A minibinder for a Brachyspira NAD(P)H-dependent oxidoreductase

The most distinctive feature of this site is an exposed tryptophan. It sits in a loop between a tyrosine and a phenylalanine, and together they give a binder a broad aromatic surface to cover. Around it lie charged and polar patches: lysine, aspartate and glutamate on nearby helices, a histidine-tyrosine pair, and a glutamate beside a second phenylalanine. The target is an NAD(P)H-dependent oxidoreductase from Brachyspira, and the chain shown may be only one domain of it. The binder is a 77-residue minibinder with three helices.

Every structure and every outcome described here is computed; none has been measured at the bench.

Target sequence: MKILLIFAHSHWKDSKVNSKLLQSIKDFDNVTIHNLSDIYNENKISKDNIKDEIELLKKSDKIIFQFPLYWFSTPSILKEWQDTVLSALLHSDDNKFLEGKSFQIITTTGGDKSHYDSLEFDINSLLSPITSSFKHFGLNIEDTLCFYGNKEDSIDLNEYHKCFK
Starting binder sequence: SKMSDEEIIEILKEAQKIFLNYQKSLLERKEKNGDDNYEFRKKYYKLSQKAIRELFKQNKDGEISPEELYKIMMGES

Structure prediction before any mutation:
Amino acid sequence: MKILLIFAHSHWKDSKVNSKLLQSIKDFDNVTIHNLSDIYNENKISKDNIKDEIELLKKSDKIIFQFPLYWFSTPSILKEWQDTVLSALLHSDDNKFLEGKSFQIITTTGGDKSHYDSLEFDINSLLSPITSSFKHFGLNIEDTLCFYGNKEDSIDLNEYHKCFK
Amino acid sequence: SKMSDEEIIEILKEAQKIFLNYQKSLLERKEKNGDDNYEFRKKYYKLSQKAIRELFKQNKDGEISPEELYKIMMGES
């Protein structure tokens, strides 16, 4: 199964959790690590870039968004990706290739799980505008995996790696 | 260096103001251009604002500390 990991993190090399997660999969032959924050320095995605992004999607069986959760939101470059790439696919005559692929969110937080559990809604509800967009294109939505509390020593790498099988 | 509770809350209030202004300008840009992503952006704005208001209320009620609120909103991971 070919997996496209769309990763966004402005300071990922200095991160505790995300740098460890990426390091653990760097040698997976079936995974393309596509780091938007390194590629698109100015938070802009051109029309030529959009074509390249669509070709990556075509080659993949599963798409994963991975990002730290800031202000209950994605990093800005990932918003730009959605605004440009998904918009282009919506207006394209050639978007049926998305049907039957899988989509999953993997996110990380600075706050402990109990703080998010105290809210009146779960993390899946908060992220539903993203998952609903991919569901609209006919992708199968897998459950969100969340790593809470910025605790790199307590990361369950087995759970993370299951997303890449 | 360790920030005081007052310093933490002031930073969070200023960051919230910047975040709200950014979201507002983004929605105005999307609406003006007739962008299909306007409804998607509007949903993000609404959900994020609801979550933020709830956590600030928990801080005001003493259920979470200013440091905990900072970790939730801006903690690097």

The tryptophan is the target's Trp71, flanked by Tyr70 and Phe72. In the starting design, binder residues Ala15, Gln16 and Phe19 on helix 1, Ile52 and Phe56 on helix 2, and Met73 on helix 3 all lie against it. Helix 2 also runs past the target's Asp83, Leu126 and Pro129, while the binder's C-terminal end reaches Val17, Asn18 and Thr108. Each variant below is compared with the incumbent, the best design so far.

1. The first variant carries two mutations, F40Y on helix 2 and I72G on helix 3. It is a poorer predicted binder, so the starting design remains the incumbent. There, Phe40 rests on the target's Pro129 and Ile72 on His115 and Tyr116. The variant's model is too uncertain to show what replaces these contacts. Glycine has no side chain to cover His115 and Tyr116, which may contribute, but the two mutations are not separated.

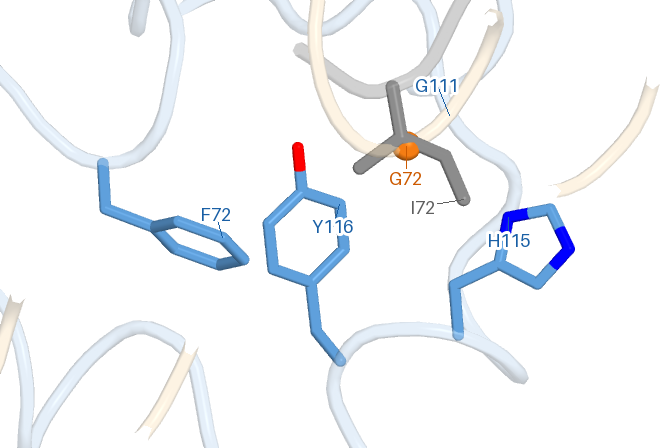
Close-up of I72G, with the old side chain in gray, the new one in orange and the target's Phe72, Gly111, His115 and Tyr116 in blue. Here and below, any dashes link polar atoms that lie close in one sampled model; the text counts only contacts that most of the models share.

2. I52P changes one residue in the middle of helix 2. The modelled interaction gets weaker, and the mutation is dropped. Ile52 of the incumbent sits against the target's Trp71 and Phe72; no reliable contacts can be read for the proline. A likely reason is that proline disrupts the helix that holds this part of the binder in place.

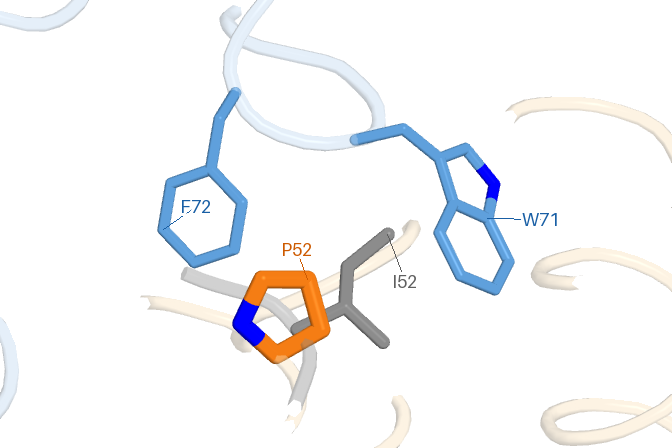
Close-up of I52P beside the target's Trp71 and Phe72.

3. Next come A15F on helix 1 and N37Y near the start of helix 2, made together. The result is a predicted loss, and the incumbent stays. Ala15 is a small residue against the target's Trp71, while Asn37 touches Asp83 and hydrogen-bonds to its backbone. The variant's own contacts cannot be read with confidence. Both new side chains are much bulkier, so crowding is a possible cause, though neither can be blamed alone.

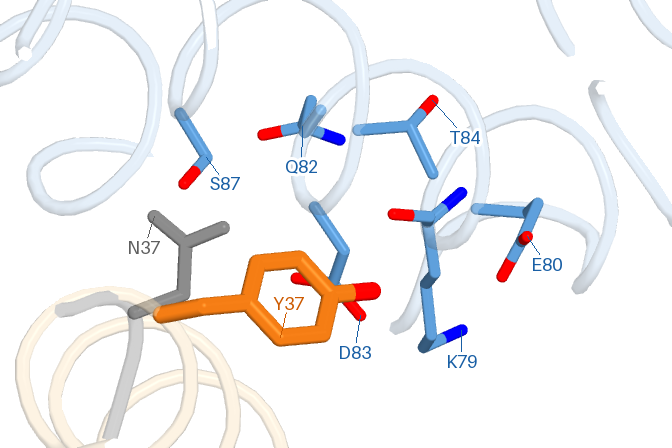
Close-up of N37Y, laid onto the earlier design's pose, near the target's Lys79, Glu80, Gln82, Asp83, Thr84 and Ser87.

4. E54Q, on helix 2, makes a better predicted binder and becomes the incumbent. Glu54 only brushes the target's Leu119. Gln54 lies more fully against it and hydrogen-bonds to the backbone of Ser118. Removing a negative charge close to the target's Glu120 probably helps. Elsewhere, binder residues Leu12, Tyr22 and Phe40 gain contacts with Trp71, Lys79 and Ser132, while Ser77 loses a backbone hydrogen bond with Val17.

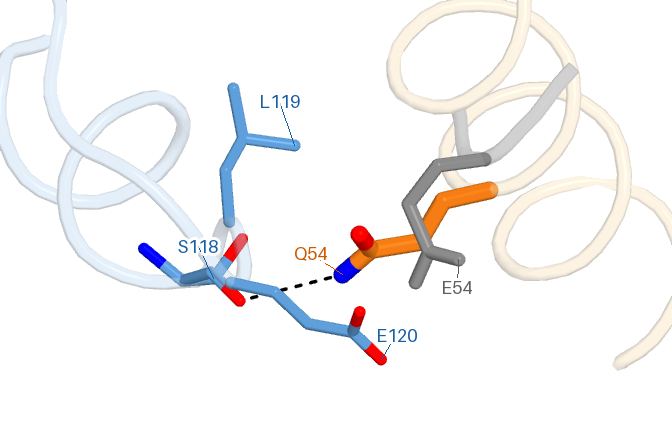
Close-up of E54Q beside the target's Ser118, Leu119 and Glu120.

5. L12I on helix 1 and R41Q on helix 2 are combined in the next variant. With both in place the modelled interaction gets stronger, and both are carried forward. Ile12 keeps the contact that Leu12 has with the target's Trp71. Arg41 gives up a hydrogen bond to Ser133, and Gln41 finds no steady partner; the binder's Phe56 also lets go of Trp71. The contacts therefore do not explain the gain, nor do they show which mutation matters.

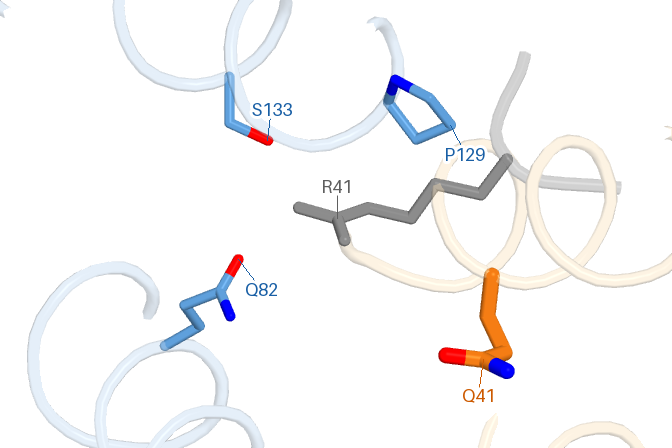
Close-up of R41Q near the target's Gln82, Pro129 and Ser133.

6. M73K and S77N both fall at the binder's C-terminal end. This variant is a far poorer predicted binder, and the incumbent is kept. Met73 lies on the target's Trp71 and Phe72 and shares a backbone-to-backbone hydrogen bond with Trp71. Ser77 hydrogen-bonds with Asn18 and Thr108 and nestles against Thr108, Thr109 and Asn150. None of this can be confirmed in the variant's uncertain model. A charged lysine is a poor replacement for an oily side chain on aromatic rings, but S77N may share the blame.

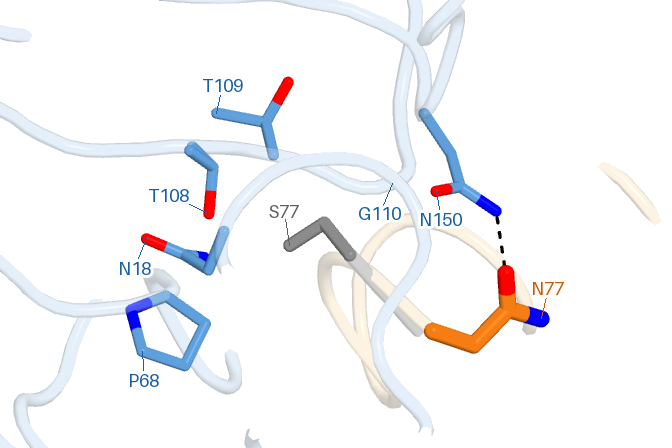
Close-up of S77N among the target's Asn18, Pro68, Thr108, Thr109, Gly110 and Asn150.

7. I72M tests helix 3 on its own. It brings a predicted loss, and Ile72 stays. The puzzle is that Met72 keeps the same contacts: it rests on the target's His115 and Tyr116, and its backbone still hydrogen-bonds to Tyr116. Nearby, Pro129 merely trades the binder's Phe40 for Leu47. The contacts do not account for the result; methionine's greater flexibility is one possible reason.

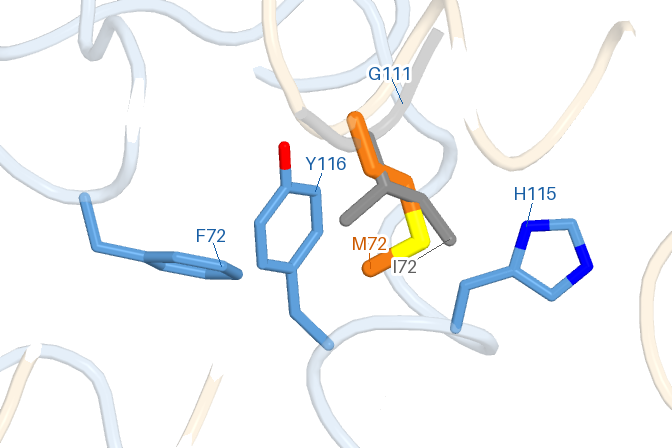
Close-up of I72M beside the target's Phe72, Gly111, His115 and Tyr116.

8. N37M and K50R both lie on helix 2. Together they give a better predicted binder, which becomes the incumbent. Asn37 has no steady partner by this stage, whereas Met37 reaches the edge of a patch formed by the target's Gln82, Asp83, Leu86, Ser87 and Leu90. Lys50 only grazes Phe121; Arg50 rests on it and forms a salt bridge with Glu120. That pairing of opposite charges is a plausible source of the gain, but Met37 may contribute too.

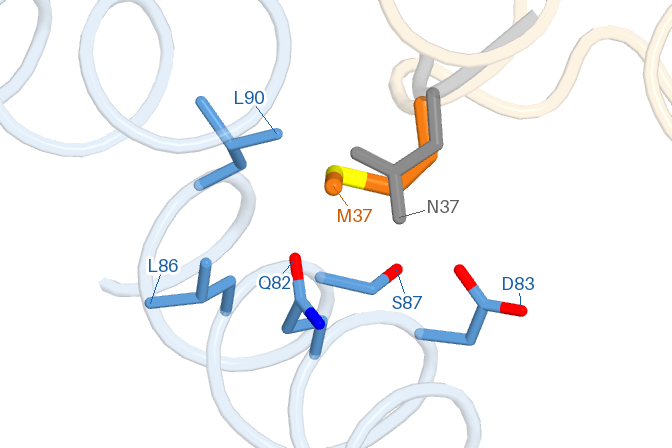
Close-up of N37M near the target's Gln82, Asp83, Leu86, Ser87 and Leu90.

9. Q58F, late in helix 2, is paired with S77A at the C-terminal end. The predicted loss is large, and neither mutation is kept. Gln58 hydrogen-bonds to the target's Ser118, while Phe58 can only lean on it. Ala77 retains backbone hydrogen bonds with Val17 and Asn18 but loses the one that Ser77 makes to Thr108. Both mutations remove a polar side chain from a polar partner, which may explain the drop without dividing the blame.

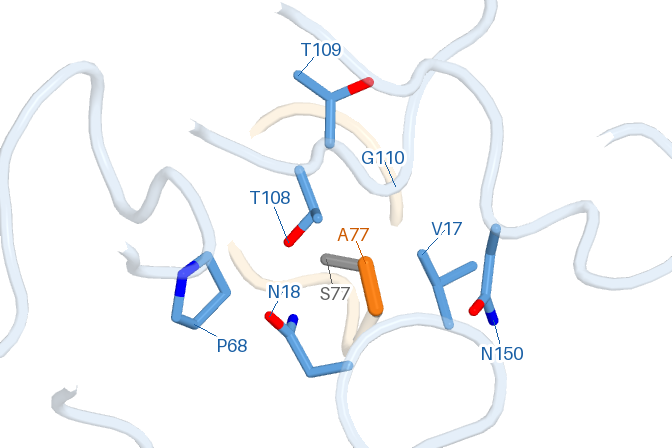
Close-up of S77A among the target's Val17, Asn18, Pro68, Thr108, Thr109, Gly110 and Asn150.

10. R50V on helix 2 comes with I64T in a loop. The modelled interaction becomes much weaker, so Arg50 and Ile64 remain. Arg50 is the incumbent's salt-bridge partner for the target's Glu120 and also covers Phe121; Ile64 scarcely meets His115. The new contacts are not dependable enough to describe. Valine has no charge to offer Glu120, which makes R50V the likelier culprit, though I64T is not ruled out.

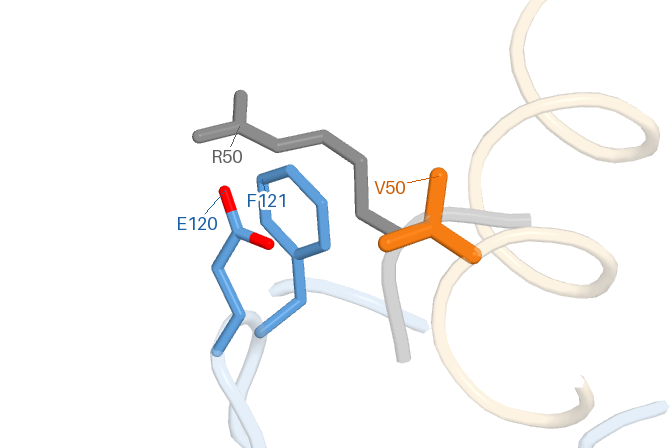
Close-up of R50V beside the target's Glu120 and Phe121.

11. Y44Q on helix 2 and E76R near the C-terminus are introduced together. The pair yields a predicted gain and is carried forward. Tyr44 hydrogen-bonds to the backbone of the target's Trp71 and touches Ser73 and Pro129; Gln44 keeps Pro129 and hydrogen-bonds to the backbones of Phe72 and Leu126. Glu76 has a backbone hydrogen bond to Asn150, which gives way to an Arg76 salt bridge with Asp14 and contact with His11. The new charge pairing likely helps, but the share due to Gln44 is unknown.

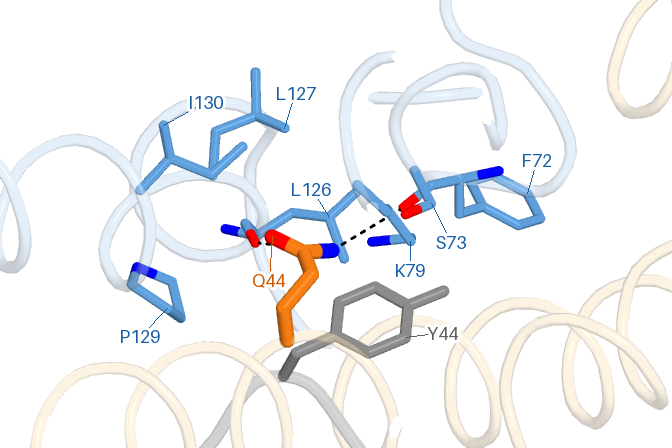
Close-up of Y44Q near the target's Phe72, Ser73, Lys79, Leu126, Leu127, Pro129 and Ile130.

12. M73L is a single mutation on helix 3. The variant is a better predicted binder and takes over as the incumbent. Leu73 keeps everything Met73 has: the backbone-to-backbone hydrogen bond with the target's Trp71 and the contact with Trp71 and Phe72. Since leucine is less flexible than methionine, it may hold that position at lower cost. Among the small shifts elsewhere, binder Ser48 now hydrogen-bonds to the backbone of Trp71.

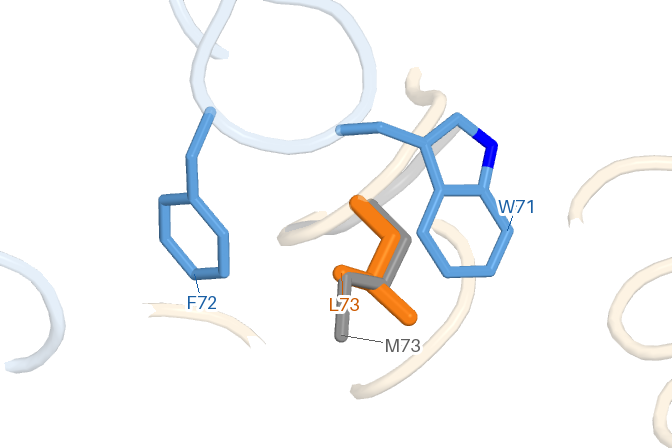
Close-up of M73L against the target's Trp71 and Phe72.

13. D36P, at the start of helix 2, is joined by a second appearance of I72M. The variant is a poorer predicted binder, and the incumbent holds. Asp36 hydrogen-bonds to the target's His136; Pro36 cannot do so through its side chain and sits on Leu90 and His91 instead. Met72 keeps His115 and Tyr116 but loses Phe72. The lost polar contact may matter, but I72M is already unfavorable alone, so D36P cannot be judged separately.

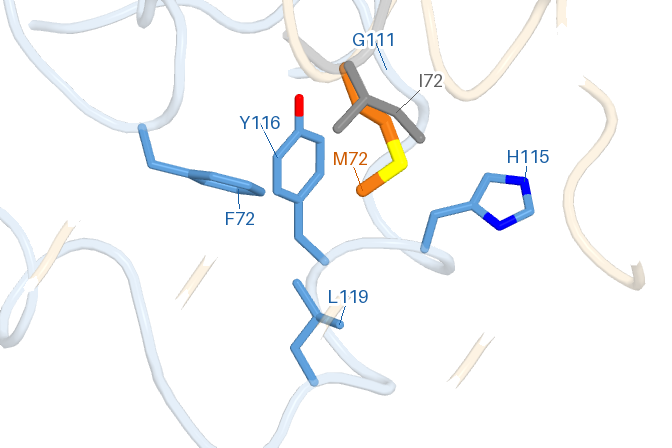
Close-up of I72M beside the target's Phe72, Gly111, His115, Tyr116 and Leu119.

14. K30M on helix 1 and D35S in the following loop remove two charges. The predicted binding is about the same, and the incumbent is retained. Lys30 touches the target's Asp83 and hydrogen-bonds to Ser87; Met30 keeps only the first contact. Asp35 hydrogen-bonds to Ser87 and His91, whereas Ser35 bonds to Asp83 and Ser87. The binder's Asp36 picks up His91 and Leu90, so gains and losses may roughly cancel.

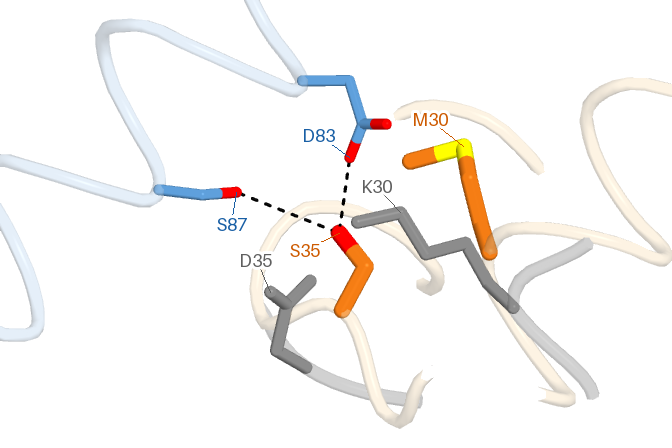
Close-up of K30M and D35S near the target's Asp83 and Ser87, with the old binder laid onto the new pose.

15. A15G trims a helix 1 residue to the smallest possible. It leaves the modelled interaction essentially unchanged, and Ala15 is kept. Ala15 rests on the target's Trp71, while Gly15 just skims Tyr70 and Trp71. Only a methyl group is lost, which may be why the effect is so small; the binder's Phe19 also gains contact with Ser73.

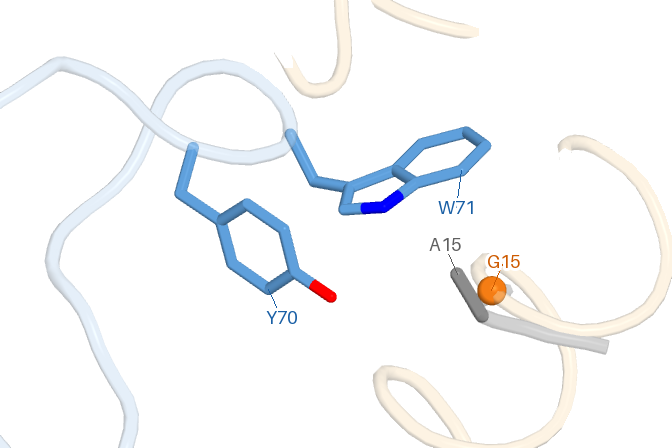
Close-up of A15G beside the target's Tyr70 and Trp71.

The overall best is the variant from paragraph 12. It carries L12I, N37M, R41Q, Y44Q, K50R, E54Q, M73L and E76R, and is a far better predicted binder than the starting design.

Final binder sequence: SKMSDEEIIEIIKEAQKIFLNYQKSLLERKEKNGDDMYEFQKKQYKLSQRAIRQLFKQNKDGEISPEELYKILMGRS

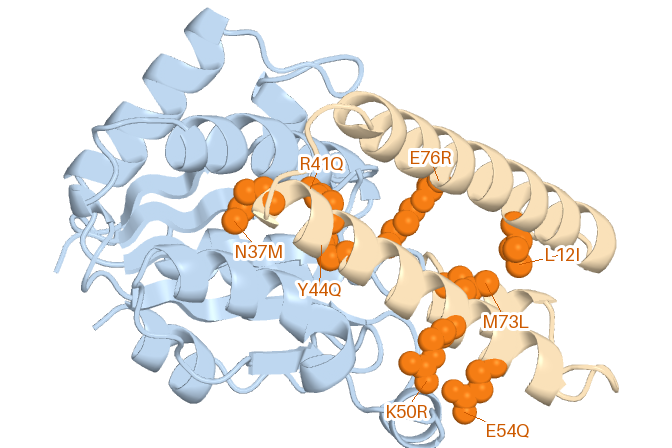
The whole final complex, with the target in pale blue, the binder in pale orange and the side chains that differ from the start as orange spheres.

What this target wants from a binder, as far as the predictions show, is a compact oily surface over Trp71 and Phe72, framed by well-matched charges. Position 73 favors leucine over methionine, and lysine there appears in a much weaker pair. Position 72 favors isoleucine over methionine, and position 52 favors isoleucine over helix-disrupting proline. Position 15 accepts alanine or glycine; phenylalanine fares poorly, though only alongside N37Y.

Around that core, the predictions favor arginine at 50 facing Glu120, arginine at 76 facing Asp14, and neutral glutamine at 54 near Glu120. The evidence is cleanest for 54, since the arginines were always tested with partners. Serine at 77 and glutamine at 58 look worth keeping for their hydrogen bonds, and methionine at 37 suits its mixed patch, with the same caution about paired mutations. Positions 30 and 35 seem tolerant when changed together. The main things to avoid are proline within helix 2, a charge placed on the aromatic surface, and the loss of a polar or charged side chain that already has a partner.